The target is a HigA family addiction module antidote protein from Alphaproteobacteria, the antitoxin half of a toxin-antitoxin pair. The site considered here poses a mixed chemical problem. Its helices present a row of acidic side chains beside a small greasy patch, while a flexible, partly basic N-terminal segment lies along one edge. A binder must bury the greasy patch without leaving charges unpaired around it. The binder is a nanobody, and both chains are numbered sequentially as shown. Structures and effects alike are computed by a structure prediction model, and no experiment has confirmed them.

Target sequence: MAREPTHPGELMREILEEHVDVSISEAARRMNVSRPALYAVLNGTGAVTPEMALRFARLVKGEPDLYVQMQARRDLWLAEQRLKHQLDKIEPAV
Starting nanobody: QVQLVETGGGLVQPGGSLRLSCTASGFEDDDSFGTWYRQAPGKQRELVAVIEDSDDFKNYTDSVRGRFTISRDNTKNMVYLQMNSLKPEDTAVYYCNVLKRKSWGQGTQVTVSS

Predicted structure:
């Protein structure tokens, strides 16, 4: 059974805290994003938008597609959980 | 505490292959996300590959895409990195993190040289 996909913010926090050696406040400043927006992503309460992914990837010399794909997989999984009974009512078109 | 052990490094010629293994002890059952990082001399550690264990999600940094394959054996708590078509720029110490915890092994040295 598939588990809830990891929020991309968990990986981003690991990279920021363990490999880049800048504070979250300094990262937000360099990325030109608000601290609340960055904290929301890193704490897993806010989604990683394509803009946030691009800004973060530029800061850490990473790949923005990684964070976007992680977020998309999580969004799909969560939607599937929410819509399970509604999806069961849709008959496949054969 | 979680202990991570990277193995499988070595000296290889350009174009060669190596398979790295990551084992971990003290797993929690929610530790599903695996990563490989590498650090070349004088450089910061960089992300190489990621895997989410139950749905075959994998991703790679551009410099290794198409050459490296990350995989996982959930029954043995093992994460692997198959490295093909190795280049001198792949020379680094490689580290895994099977768990989203601040715990790192000693790494395994990969050297690609003629």
């Amino acid at each position: 059974m598939a588990r809830e996909p990891t929020h991309p913010g968990e990986l981003m926090r690991e990279i920021l805290e363990e490999h880049v050696d800048v504070s979250i406040s300094e990262a937000a400043r360099r990325m030109n994003v608000s601290r609340p927006a960055l904290y929301a992503v890193l704490n897993g309460t806010g989604a990683v938008t394509p803009e946030m992914a691009l800004r973060f990837a530029r800061l850490v010399k990473g790949e923005p597609d990684l964070y976007v794909q992680m977020q998309a997989r999580r969004d799909l999984w969560l939607a599937e959980q929410r819509l399970k009974h509604q999806l069961d009512k849709i008959e496949p078109a054969v | 505490q979680v202990q991570l052990v990277e193995t499988g490094g070595g000296l290889v010629q350009p174009g060669g292959s190596l398979r790295l293994s990551c084992t971990a002890s003290g797993f929690e059952d929610d530790d599903s996300f695996g990563t490989w990082y590498r650090q070349a001399p004088g450089k910061q550690r960089e992300l190489v590959a990621v895997i989410e264990d139950s749905d075959d999600f994998k991703n790679y940094t551009d410099s290794v895409r198409g050459r490296f394959t990350i995989s996982r054996d959930n029954t043995k708590n093992m994460v692997y990195l198959q490295m093909n078509s190795l280049k001198p720029e792949d020379t680094a110490v490689y580290y895994c993190n099977v768990l989203k915890r601040k715990s790192w092994g000693q790494g395994t040295q990969v050297t690609v040289s003629s």

In the starting model, binder Phe33 (CDR1) and Phe57 (CDR2) cover target Leu11, Leu66 and Met70. Binder Lys100 and Lys102 (CDR3) pair with target Glu10 and Glu17, and binder Asp53 (CDR2) pairs with target Arg3. Binder Glu52 (CDR2) hydrogen-bonds to target Thr6, and framework residues Tyr37, Arg45 and Trp104 line the region around target Glu14 and His19. This nanobody is the first reference; each design changes the current reference, which is replaced only when a design is predicted to be better.

On a first reading, p.Asp31Gly, p.Asp53Gly and p.Phe57Trp together seem to help predicted binding, and the design becomes the reference. Asp53 gives up its salt bridge with target Arg3, but binder Glu52 forms one instead, and the backbone of Gly31 hydrogen-bonds to the same arginine. Trp57 still covers target Leu66, Met70 and Arg73. The larger aromatic ring may help, although the three changes cannot be separated.

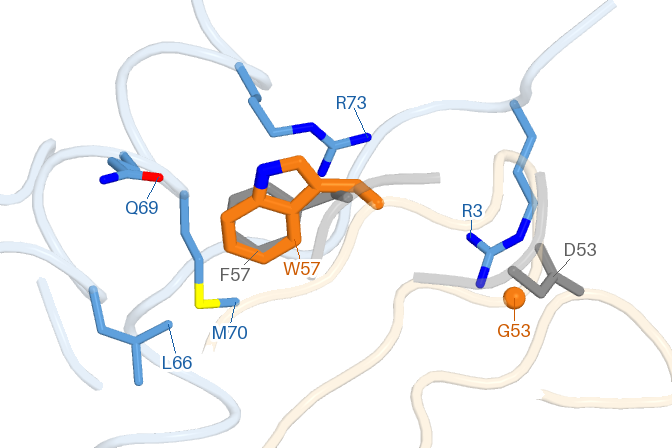
Binder changes p.Phe57Trp and p.Asp53Gly near target Arg3, Leu66, Gln69, Met70 and Arg73, with old side chains gray, new ones orange and target residues blue. Only one of the repeated predictions is pictured each time, with dashes for its possible hydrogen bonds; some don't hold up in repeat predictions, and the text doesn't count them.

The change p.Gly34Met, in CDR1, leaves the nanobody a stronger predicted binder, and it is carried forward. Neither Gly34 nor Met34 touches the target, and the salt bridge between binder Glu52 and target Arg3 disappears. The contacts therefore do not explain the gain.

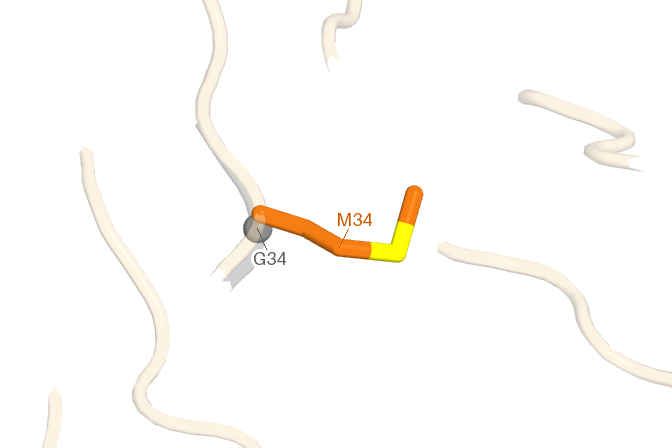
Binder change p.Gly34Met, with no target residue close enough to be drawn.

With p.Arg101Asn, in CDR3, the binder may well bind the target just as before, so the reference stays. Arg101 has no steady contact, and Asn101 only grazes target Glu14. Exchanging one side chain at the margin for another plausibly changes little.

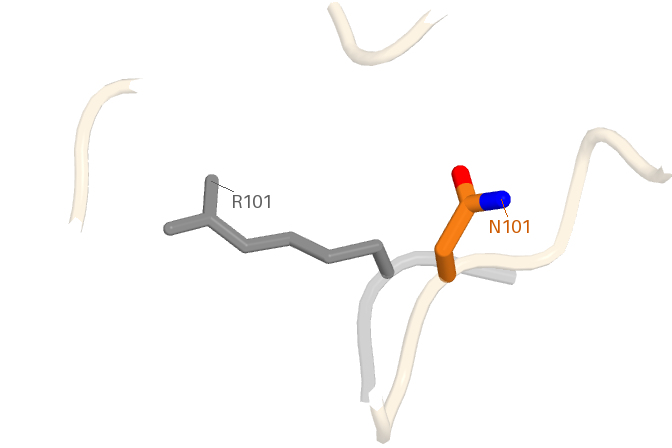
Binder change p.Arg101Asn, with no target residue close enough to be drawn.

According to the prediction, the variant with p.Asp29Gly, p.Val50Ile and p.Leu99Thr binds the target worse than the reference, which is kept. Asp29 loses a salt bridge with target Arg3. Ile50 settles on target Leu11 and Met70, but Thr99 keeps only slight contact with Glu10 and Glu14, where Leu99 also covers Leu11. The smaller, more polar threonine probably fills this greasy spot less well, though the loss may be shared among the changes.

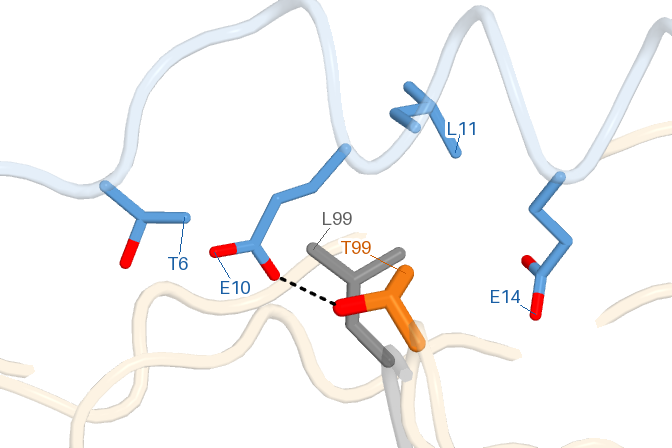
Binder change p.Leu99Thr beside target Thr6, Glu10, Leu11 and Glu14.

The predicted effect of p.Asp29Leu, p.Ser54Glu, p.Lys100Gly and p.Arg101Asn on binding is to strengthen it, and all four changes enter the reference. Two salt bridges go: Asp29 with target Arg3 and Lys100 with target Glu10. The backbone of residue 100 still hydrogen-bonds to target Glu14, while Glu54 lies lightly against Met1, Ala2 and Arg3. Elsewhere, binder Trp57 gains a hydrogen bond to Gln69 and binder Leu47 reaches Leu11. Since p.Arg101Asn alone is predicted to be neutral, the gain probably depends on the other changes or on the combination.

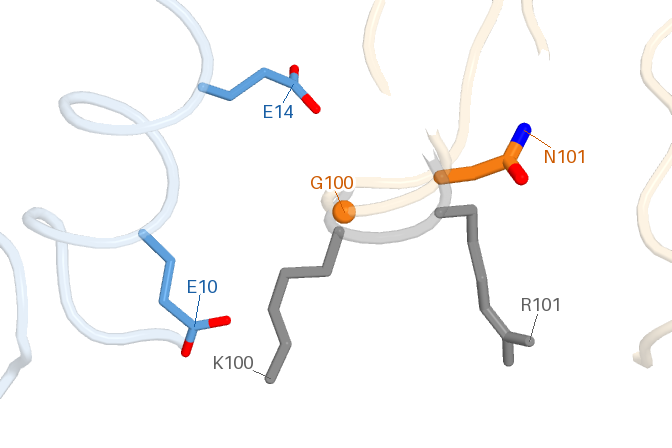
Binder changes p.Lys100Gly and p.Arg101Asn beside target Glu10 and Glu14.

On a first reading, p.Phe33Ile seems to hurt predicted binding, and the reference stands. Phe33 rests on target Thr6, Leu11 and Met70; Ile33 keeps only light contact with Thr6 and Met70, and binder Leu47 also loses Leu11. As this is a single change, the loss can be assigned to it, and the likely reason is that isoleucine lacks the broad aromatic face that covers the patch.

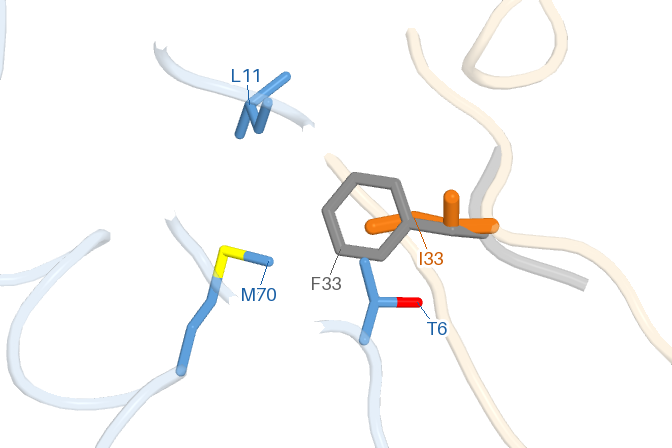
Binder change p.Phe33Ile beside target Thr6, Leu11 and Met70.

The combination p.Glu28Thr, p.Leu29Val, p.Ser32Lys and p.Lys58Thr leaves an equally good binder by prediction, and the reference does not move. Residues 28 and 58 touch nothing before or after, while 29 and 32 lose only faint contacts with target Arg3. The hydrogen bond from binder Trp57 to target Gln69 goes, yet the backbone of binder Asp30 gains one to Arg3. These positions probably sit too far out to matter much.

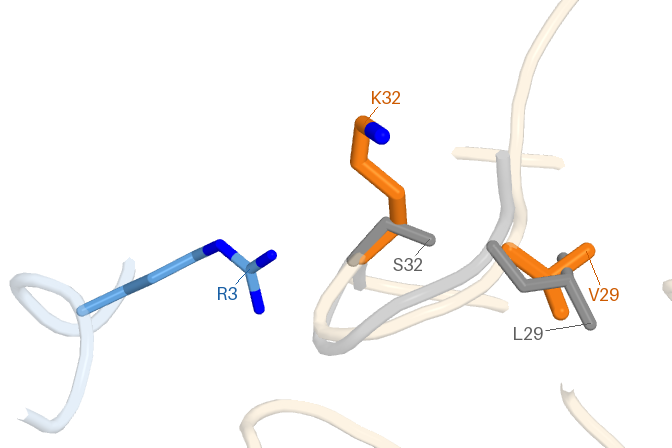
Binder changes p.Ser32Lys and p.Leu29Val near target Arg3.

With p.Ser32Leu, p.Asp55Gln and p.Leu99Arg, the binder may well bind the target far less avidly, and the reference is retained. Arg99 forms a salt bridge with target Glu10 and a hydrogen bond to Thr6, but it abandons Leu11. In CDR2, Gln55 has no contact where Asp55 makes a salt bridge with target Arg73. Glutamine carries no charge to replace that pairing, which may account for part of the large predicted loss.

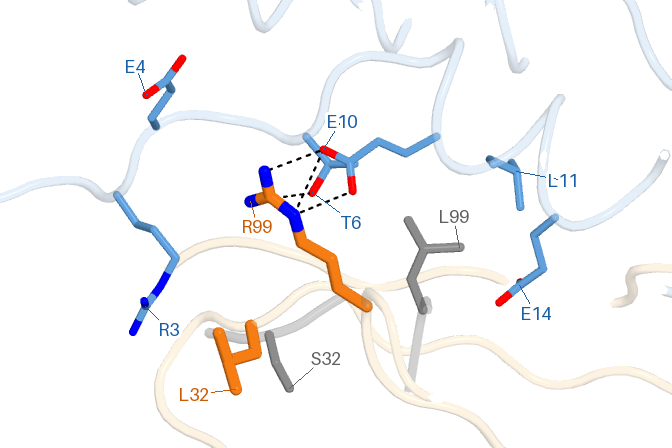
Binder changes p.Leu99Arg and p.Ser32Leu near target Arg3, Glu4, Thr6, Glu10, Leu11 and Glu14.

According to the prediction, the variant with p.Glu28Ser, p.Leu29Val, p.Asp30Ser and p.Ser32Ala binds the target no differently from the reference, which remains in place. All four changes lie in CDR1. Val29 loses a faint contact with target Arg3, Ser30 gains one and Ala32 keeps one. With so little contact at stake, a neutral result is unsurprising.

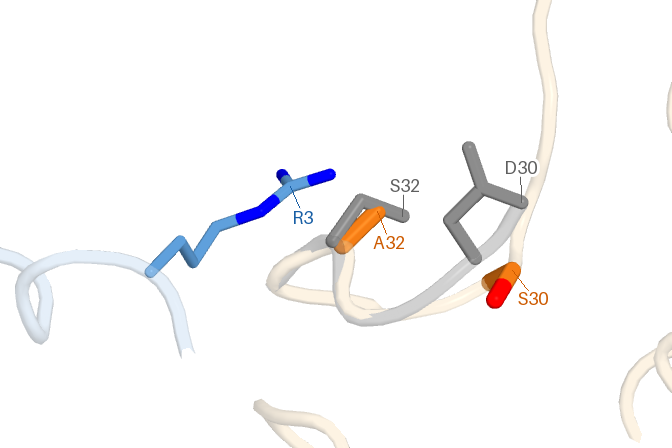
Binder changes p.Ser32Ala and p.Asp30Ser near target Arg3.

The predicted effect of p.Val50Thr, p.Asn59Gly and p.Lys102Tyr on binding is to weaken it, so the reference is unchanged. Lys102 has salt bridges with target Glu17 and Glu18; Tyr102 merely rests on Glu18. Gly59 loses the hydrogen bond to Gln69 and most of the contact with Leu66, while Thr50 touches Leu66 as lightly as valine does. An uncharged tyrosine cannot balance the acidic pair, a plausible but unisolated cause.

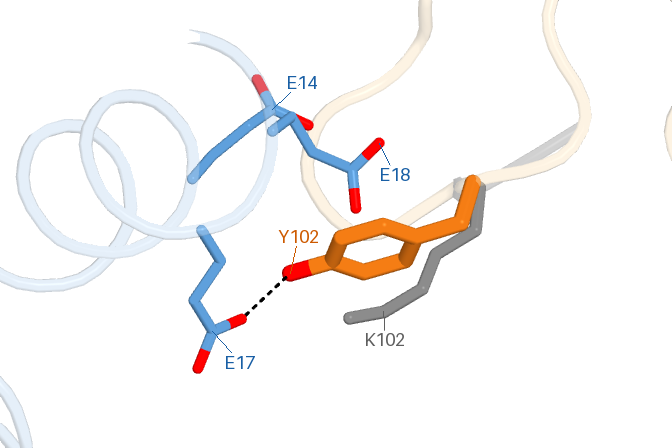
Binder change p.Lys102Tyr beside target Glu14, Glu17 and Glu18.

On a first reading, p.Ser32Lys seems neutral for predicted binding, and the reference holds. Ser32 brushes target Arg3, whereas Lys32 has no steady contact; binder Leu47 also loses Leu11. Lysine and arginine are both positive, so no attraction is expected here, but little contact is lost either.

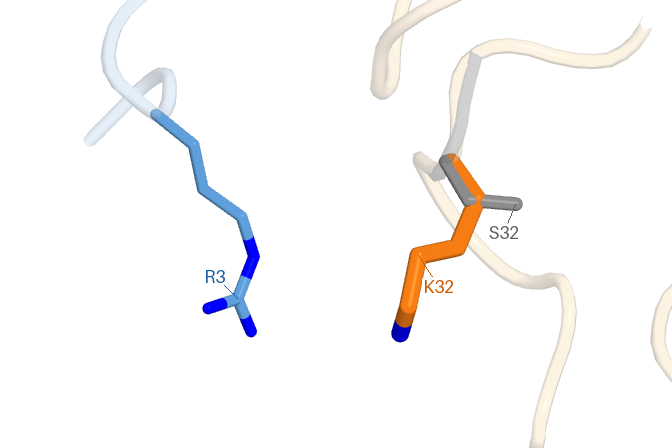
Binder change p.Ser32Lys near target Arg3.

The combination p.Ser32Gly, p.Glu54Arg, p.Asp55Leu and p.Gly100Lys leaves a far weaker binder by prediction, and the reference is kept. Leu55 loses the salt bridge with target Arg73, and Arg54 retains only faint contact with Arg3. Lys100 pairs with Glu10, but the backbone hydrogen bond to Glu14 is gone. Replacing two acids near basic target residues probably contributes, though no single change can be blamed.

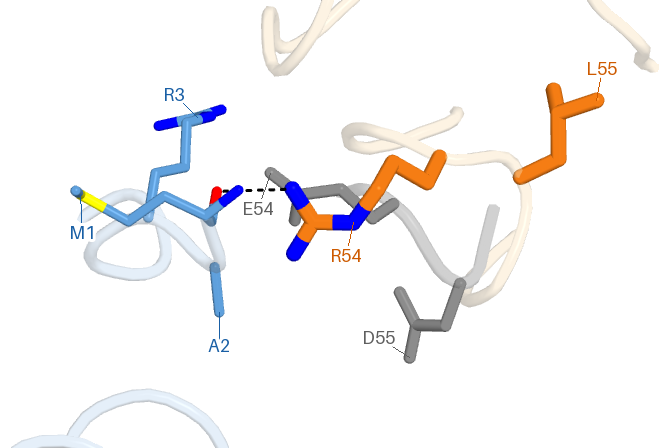
Binder changes p.Asp55Leu and p.Glu54Arg near target Met1, Ala2 and Arg3, with the old binder laid onto the new pose.

With p.Leu29Pro, p.Gly31Tyr and p.Leu99Val, the binder may well bind the target just as before, and the reference persists. Val99 still covers target Glu10 and Leu11, losing only Glu14. Pro29 drops a faint contact with Arg3, and Tyr31 keeps one. Valine is smaller than leucine but still greasy, which probably suffices beside Leu11.

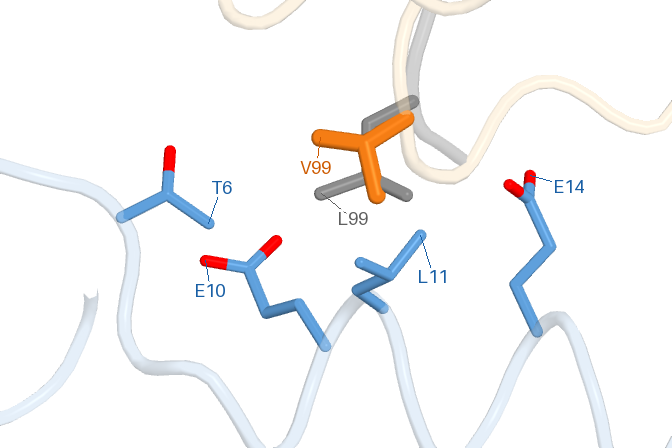
Binder change p.Leu99Val beside target Thr6, Glu10, Leu11 and Glu14.

According to the prediction, the p.Asn59Asp variant binds the target no differently from the reference, which is not replaced. Asp59 still rests on target Leu66 but loses the hydrogen bond to Gln69, and binder Trp57 loses its own bond to that glutamine. Neither bond appears decisive on its own.

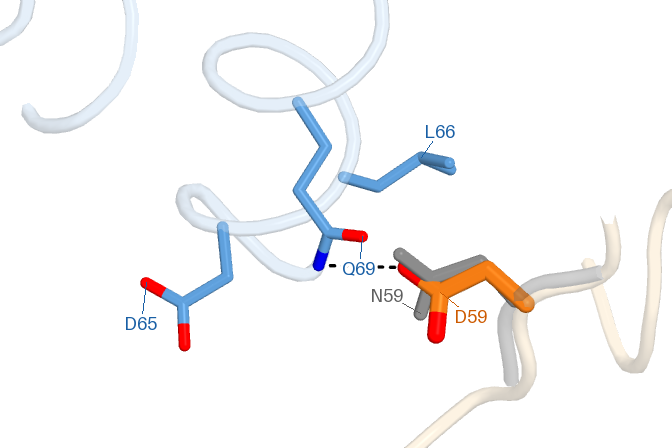
Binder change p.Asn59Asp beside target Asp65, Leu66 and Gln69.

The predicted effect of p.Leu29Met, p.Glu54Gly and p.Val98Leu on binding is to leave it as it is, and so is the reference. Gly54 keeps a slight contact with target Arg3 but leaves Met1 and Ala2, Met29 has no steady contact, and Leu98 grazes Glu14 as valine does. Binder Phe33 and Leu47 both lose Leu11, so the contacts alone would suggest some loss, and they do not explain the neutral result.

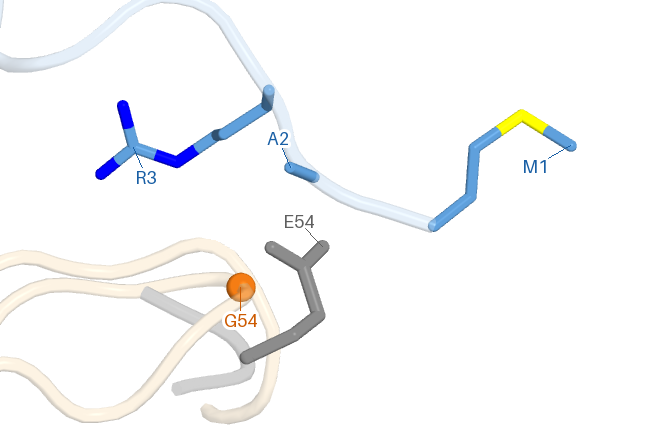
Binder change p.Glu54Gly near target Met1, Ala2 and Arg3.

On a first reading, p.Ser32Thr seems neutral for predicted binding, and the reference carries on. Thr32 brushes target Arg3 just as serine does, a modest change between two small polar side chains. Elsewhere, binder Trp57 loses its hydrogen bond to Gln69 and Lys102 its salt bridge with Glu17.

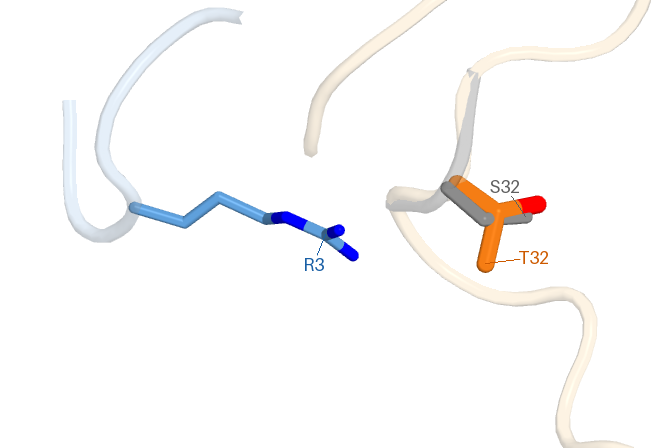
Binder change p.Ser32Thr near target Arg3.

The combination p.Phe33Tyr, p.Trp57Gln and p.Leu99Tyr leaves a far weaker binder by prediction, and the reference survives. In the reference, these three residues cover target Thr6, Glu10, Leu11, Glu14, Gln69, Met70 and Arg73. The model offers no trustworthy placement for the variant, so its new contacts cannot be read. Adding polarity at three buried positions may be too much, but the shares remain unknown.

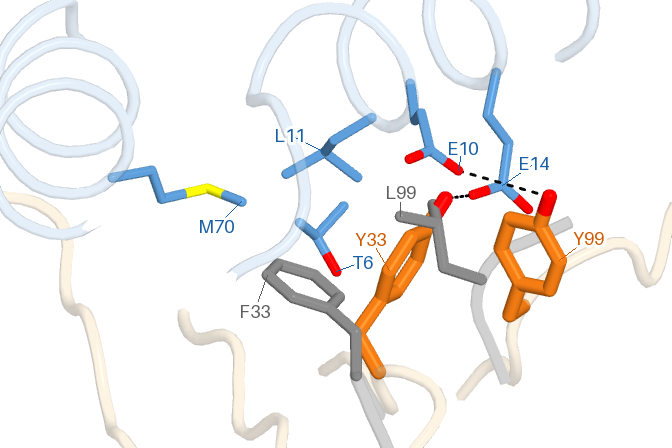
Binder changes p.Phe33Tyr and p.Leu99Tyr near target Thr6, Glu10, Leu11, Glu14 and Met70.

The overall best is the design completed by p.Asp29Leu, p.Ser54Glu, p.Lys100Gly and p.Arg101Asn, on top of the changes at 31, 34, 53 and 57. It is predicted to bind far better than the starting nanobody.

Best design: QVQLVETGGGLVQPGGSLRLSCTASGFELDGSFMTWYRQAPGKQRELVAVIEGEDDWKNYTDSVRGRFTISRDNTKNMVYLQMNSLKPEDTAVYYCNVLGNKSWGQGTQVTVSS

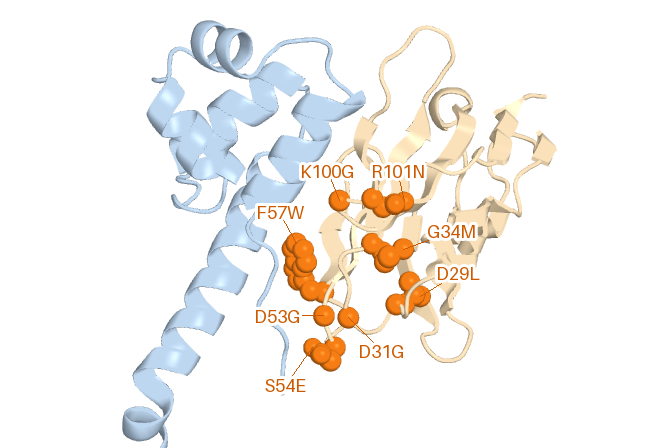
The whole modelled complex, with the target pale blue, the binder pale orange and the side chains that differ from the start shown as orange spheres.

For this target, the predictions favor a greasy core ringed by matched charges. Binder position 33 wants a phenylalanine over target Leu11 and Met70: isoleucine alone is predicted to be worse. Position 99 wants an aliphatic side chain beside Leu11; valine is tolerated in combination, whereas threonine, arginine and tyrosine appear only in losing combinations. Tryptophan at 57 belongs to a favorable set, though its own share is unproven.

Around that core, an acid at 55 to meet target Arg73 looks valuable, since both designs that remove it are predicted to be far worse, always alongside other changes. A positive charge at 102 suits target Glu17 and Glu18, with the same caution. At 100, glycine keeps the backbone hydrogen bond to Glu14, and the salt bridge that lysine makes with Glu10 seems dispensable in the winning combination. Positions 29 and 32, at the edge near Arg3, accept varied side chains in neutral designs and offer little leverage. What to avoid is trading greasy cover for polar groups at the core, or giving up the charges that answer Arg73 and the acidic helix.